User: A phenylalanine on a strand, flanked by a leucine and two tyrosines, marks this site on an LGFP repeat-containing protein from Cellulosimicrobium, possibly a single domain of it.

Target: ACAQRFERGTLTYRPGTPTVYVIGALHTAWQKEGAESGAFGFPTGAERRSGSHTLQDFERGVLVFTPQATVLRLRTEIAQAWRTNQARLGFPLADEVRVGTDRSQRFERGSVVVRANGSVVISAP

Starting minibinder: SAAFEKFGVTFERILELFDEEMDRQIDNGLTEESRRDLQELADALAAIKAGVQGLVTYSEEEMAAKIRRFLAVLARMQQ

How do they fit together?

Model: The binder's second and third helices cover the target's Phe6, Leu11, Tyr13, Tyr21 and Ile23, with salt bridges to its Arg8 and Glu47. All structures and binding outcomes here are computed, not measured.

User: Does the binder variant R35H/A46L/K49Y hold onto the target as well as the start?

Model: No, it is predicted to hold less well. In helix 3, His35 trades arginine's salt bridge to target Glu47 for a hydrogen bond. Leu46 still meets target Tyr13, but Tyr49 abandons target Gln4 and Tyr13 and only grazes Cys2. No single substitution can be blamed, and the start remains the running best.

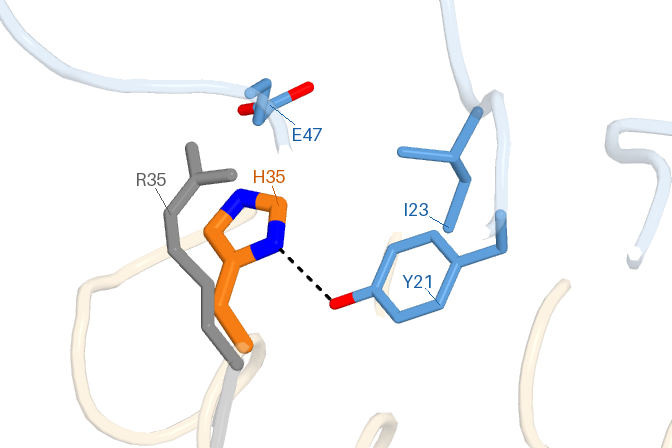
R35H near target Tyr21, Ile23 and Glu47, with the old side chain gray, the new orange and the target blue. Dashes in these pictures mark polar contacts in a single prediction; the text goes by what most predictions agree on, which may be fewer bonds.

User: Rank L38K against the running best.

Model: The running best is predicted to bind far more strongly. Binder Leu38 lies against target Tyr21, whereas the lysine variant finds no reliable placement. A charge probably suits that aromatic surface poorly.

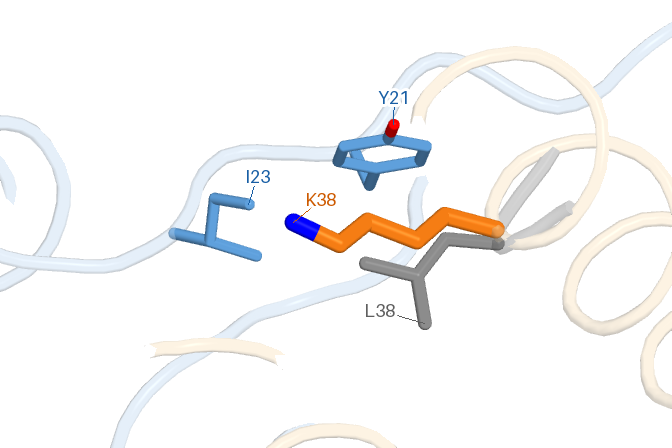
L38K overlaid on the earlier pose, beside target Tyr21 and Ile23.

User: Would I regret ordering L15F/D19L/R35F?

Model: Probably; predicted binding gets much worse, with no dependable pose. Binder Leu15 and Asp19, in helix 2, normally rest on target Phe6. Phenylalanine may crowd position 15, and at 35 it cannot pair with target Glu47, but these effects are not separated.

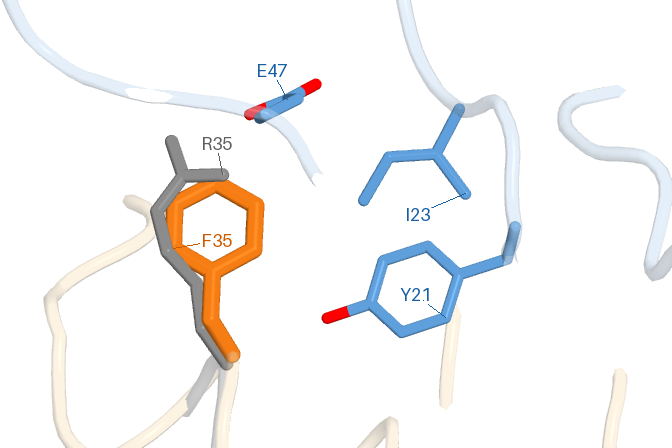
R35F overlaid on the earlier pose, near target Tyr21, Ile23 and Glu47.

User: Is D23K/I26Q/Q53V an improvement?

Model: No, a predicted step backward. Binder Lys23 forms a salt bridge with target Glu7, replacing aspartate's with Arg8. Binder Gln26 keeps isoleucine's packing on that arginine and hydrogen-bonds to its backbone, while Val53 loses glutamine's bond to target Tyr13. The new polar contacts apparently do not offset the losses.

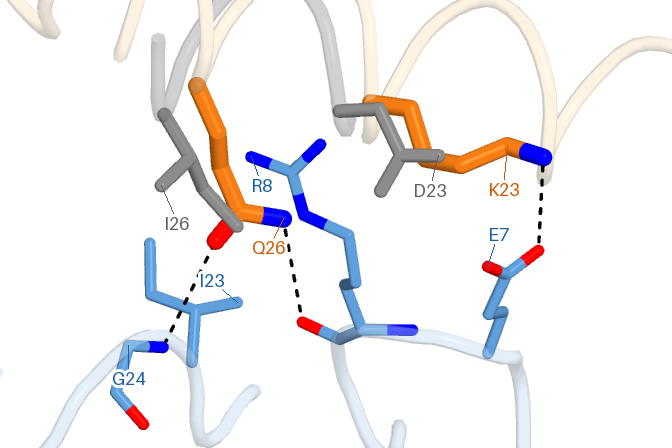
I26Q and D23K with target Glu7, Arg8, Ile23 and Gly24.

User: Describe how L15R/I26A/L30G binds.

Model: Far more weakly than the running best, by prediction, and its position is uncertain. Binder Leu15 normally covers target Gln4 and Phe6, Ile26 covers Arg8, and the loop residue Leu30 covers Ile23. Charging one and shortening two plausibly strips away too much nonpolar packing.

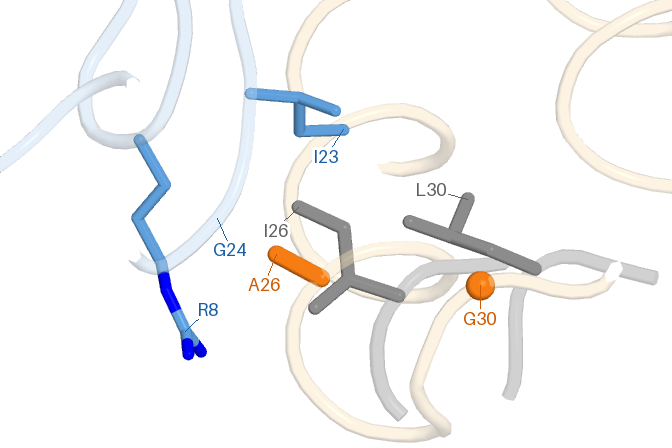
I26A and L30G near target Arg8, Ile23 and Gly24.

User: Verdict on R35V?

Model: Strongly detrimental in the prediction, leaving no trustworthy pose. Valine lacks the reach and charge of binder Arg35's bridge to target Glu47. Histidine and phenylalanine also appear in losing variants, which suggests the bridge matters.

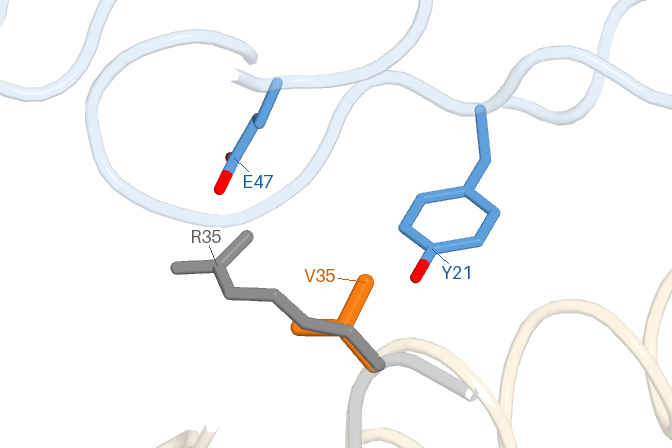
R35V overlaid on the earlier pose, near target Tyr21 and Glu47.

User: Does L55F keep its hold on the target?

Model: No, its predicted hold is much weaker. Binder Leu55 sits in a loop against target Pro15, and phenylalanine finds no lasting contact. Hydrogen bonds from binder Asp43 to target Thr19 and binder Gln53 to target Tyr13 also vanish, so the ring may unsettle this end of the interface.

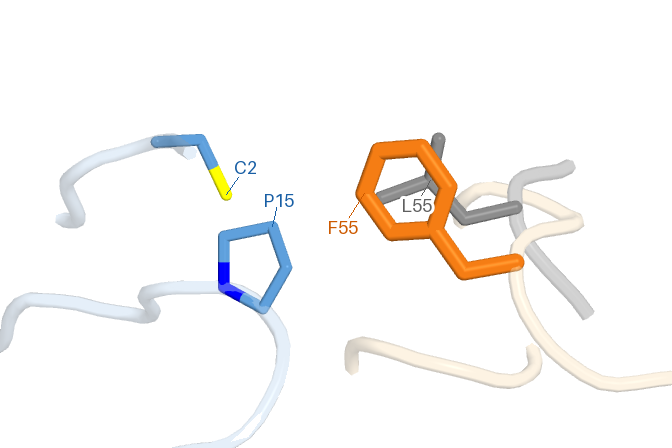
L55F with target Cys2 and Pro15.

User: Which binds more strongly, D27W or the running best?

Model: The running best, by a wide predicted margin; the variant cannot be placed reliably. Binder Asp27, in helix 2, pairs with target Arg8. Tryptophan removes that charge and adds bulk, and either could hurt.

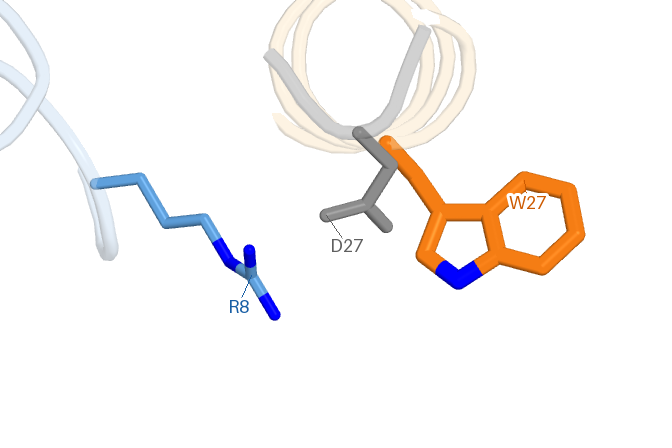
D27W beside target Arg8.

User: Is A42Q an order I'd regret?

Model: Probably, as expected binding falls sharply and no clear pose emerges. Binder Ala42 tucks helix 3 against target Leu11, where a longer, polar side chain likely has no room.

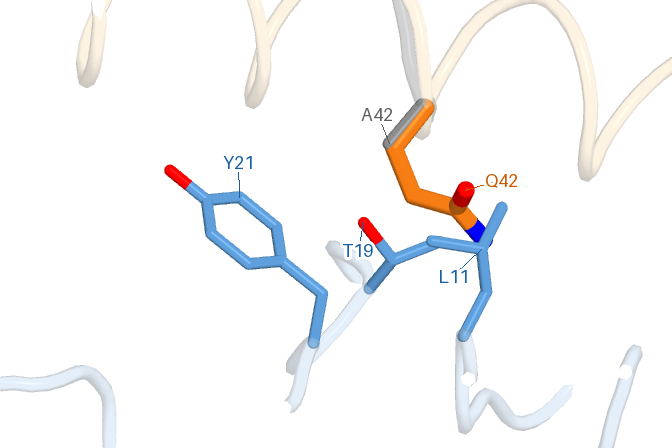
A42Q overlaid on the earlier pose, among target Leu11, Thr19 and Tyr21.

User: Does D23Q improve on the running best?

Model: No, it is a large predicted setback, without a credible pose. Glutamine gives up binder Asp23's salt bridge to target Arg8, but it is also longer, so this round cannot pin the loss on charge.

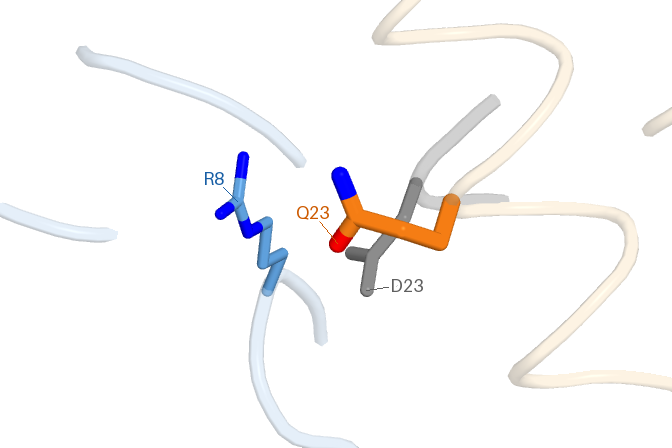
D23Q beside target Arg8.

User: How does D27L/L30F/E32M bind in comparison?

Model: Much more weakly, according to the prediction, with its placement unresolved. Binder Asp27 again loses its pairing with target Arg8, while Leu30, on target Ile23, gains bulk. Binder Glu32 only skims target Arg49 to begin with. The lost salt bridge is a plausible contributor.

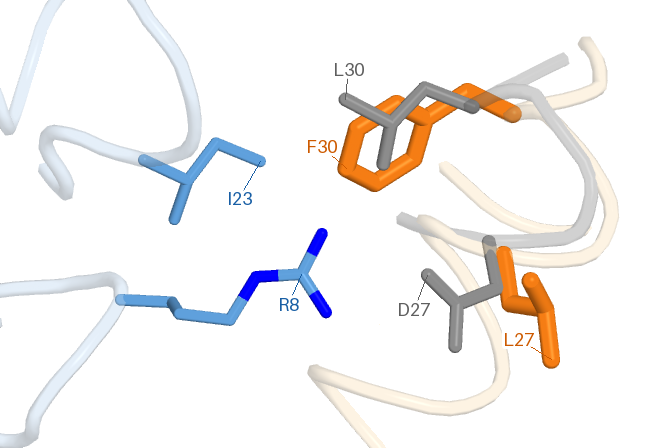
L30F and D27L overlaid on the earlier pose, near target Arg8 and Ile23.

User: Your verdict on M22L?

Model: Predicted to be beneficial, so it becomes the running best. Binder Met22, in helix 2, presses on target Phe6, Gly9 and Ile23, whereas leucine only brushes these and Arg8. The contacts do not explain the gain, though a shorter side chain might let the helix settle better.

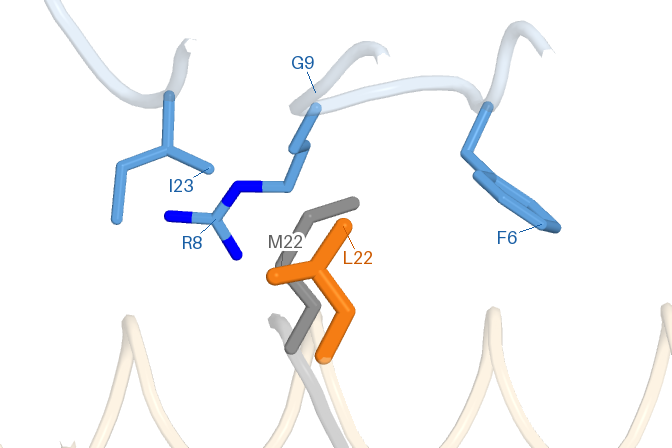
M22L among target Phe6, Arg8, Gly9 and Ile23.

User: With A64E added, does the binder hold on as well?

Model: No, its computed hold is weaker, so A64E is dropped. Neither alanine nor glutamate at this helix 4 position keeps contact with the target, leaving the decline unexplained.

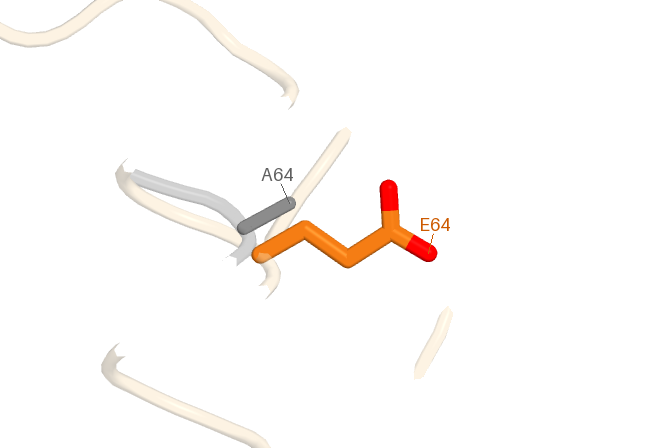
A64E, with no target residue close enough to draw.

User: Rank K49L against the running best.

Model: The variant is predicted to be stronger and joins M22L in the running best. Leucine gives up binder Lys49's hydrogen bond to target Gln4 but still lies against Gln4 and Tyr13. Binder Ala46, Leu55 and Asp19 gain contacts with target Thr19, Cys2 and the Glu7 backbone, respectively. Compact nonpolar packing seems to suit this spot; the bulkier tyrosine tried earlier loses touch with Gln4 and Tyr13.

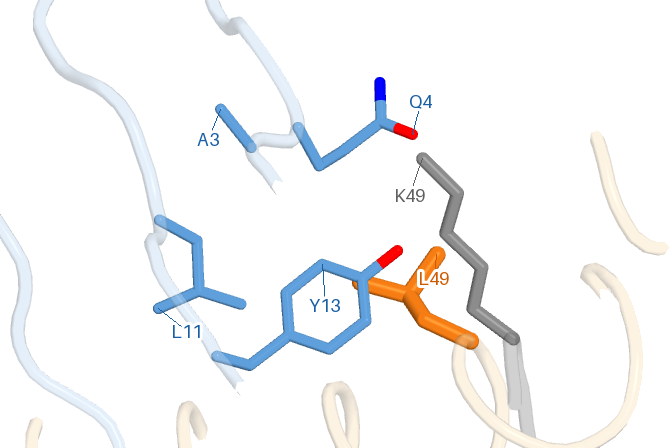
K49L with target Ala3, Gln4, Leu11 and Tyr13.

User: Would L15I/F18R/Q39E be a regrettable order?

Model: Probably; predicted binding is far worse and the pose doubtful. Binder Leu15 and Phe18 cover target Phe6, while binder Gln39 donates a hydrogen bond to the target's Thr19 backbone. Arginine brings charge to a nonpolar patch and glutamate cannot donate that bond, though neither is isolated from the isoleucine substitution.

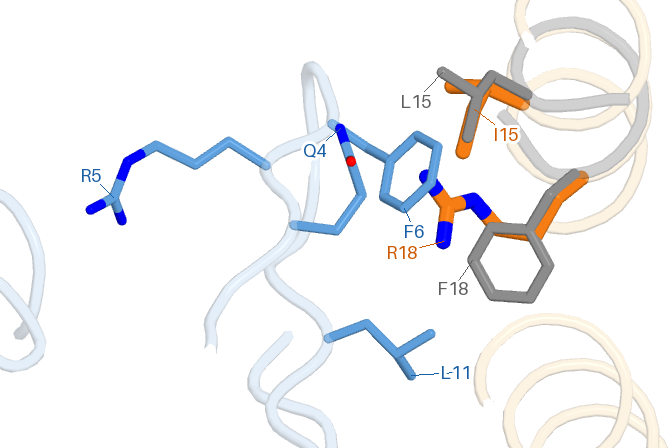
F18R and L15I overlaid on the earlier pose, near target Gln4, Arg5, Phe6 and Leu11.

User: Is F7E/D23S/A50M an improvement over the running best?

Model: Yes, a predicted improvement, and all three carry forward. Binder Ala50 hardly reaches target Tyr13, but methionine spreads across Tyr13, Arg14 and Pro15. Binder Ser23 loses the salt bridge and just grazes target Arg8, while position 7, in helix 1, has no stable target contact before or after. The added packing is a plausible cause, but no variant isolates it. The position 23 bridge is evidently dispensable in this combination.

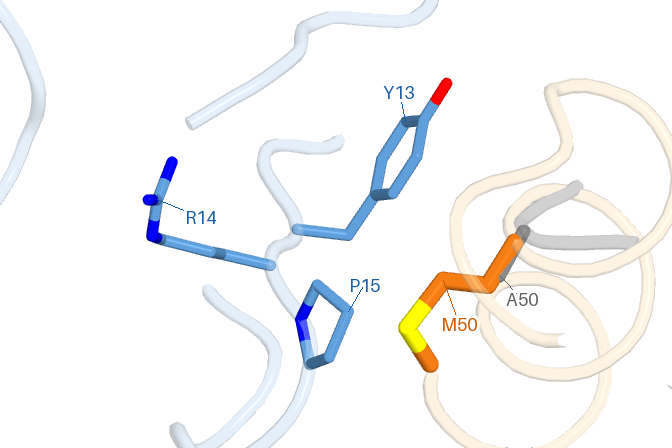
A50M with target Tyr13, Arg14 and Pro15.

User: Which design comes out best overall?

Model: The one carrying F7E/M22L/D23S/K49L/A50M, with far better predicted binding than the start and a confidently modelled interface.

Its sequence: SAAFEKEGVTFERILELFDEELSRQIDNGLTEESRRDLQELADALAAILMGVQGLVTYSEEEMAAKIRRFLAVLARMQQ

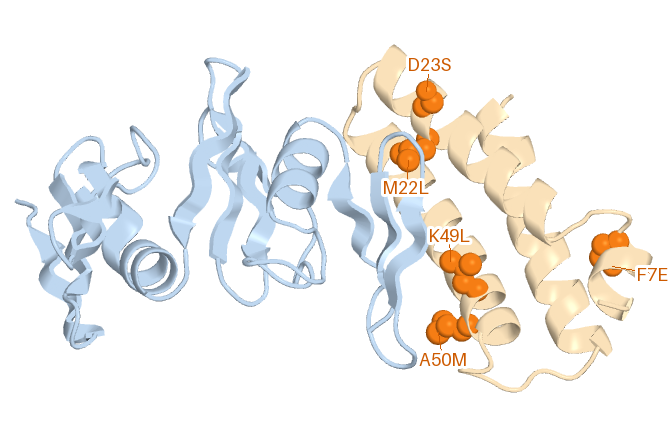
The final complex, with the target pale blue, the binder pale orange and side chains that differ from the start as orange spheres.

User: What does this target want from a binder?

Model: The predictions favor well-fitted nonpolar side chains over its strands. Binder Leu15, Phe18 and Leu45 cover target Phe6, binder Leu38 meets target Tyr21, and binder Leu30 meets target Ile23. Binder Leu49, Met50 and Leu55 cover the patch around target Tyr13 and Pro15. Leucine is preferred to methionine at binder position 22, and position 42 should stay small.

They also favor complementary charges at the edges: binder Asp27 with target Arg8, and binder Arg35 with target Glu47. Binder Gln39 and Asp43 supply hydrogen bonds to target Thr19. Avoid breaking those two salt bridges, adding charge at binder positions 15, 18 or 38, or placing glutamine at 23 or 42, phenylalanine at 55 or glutamate at 64. The cautions for 15 and 18 rest only on combined substitutions.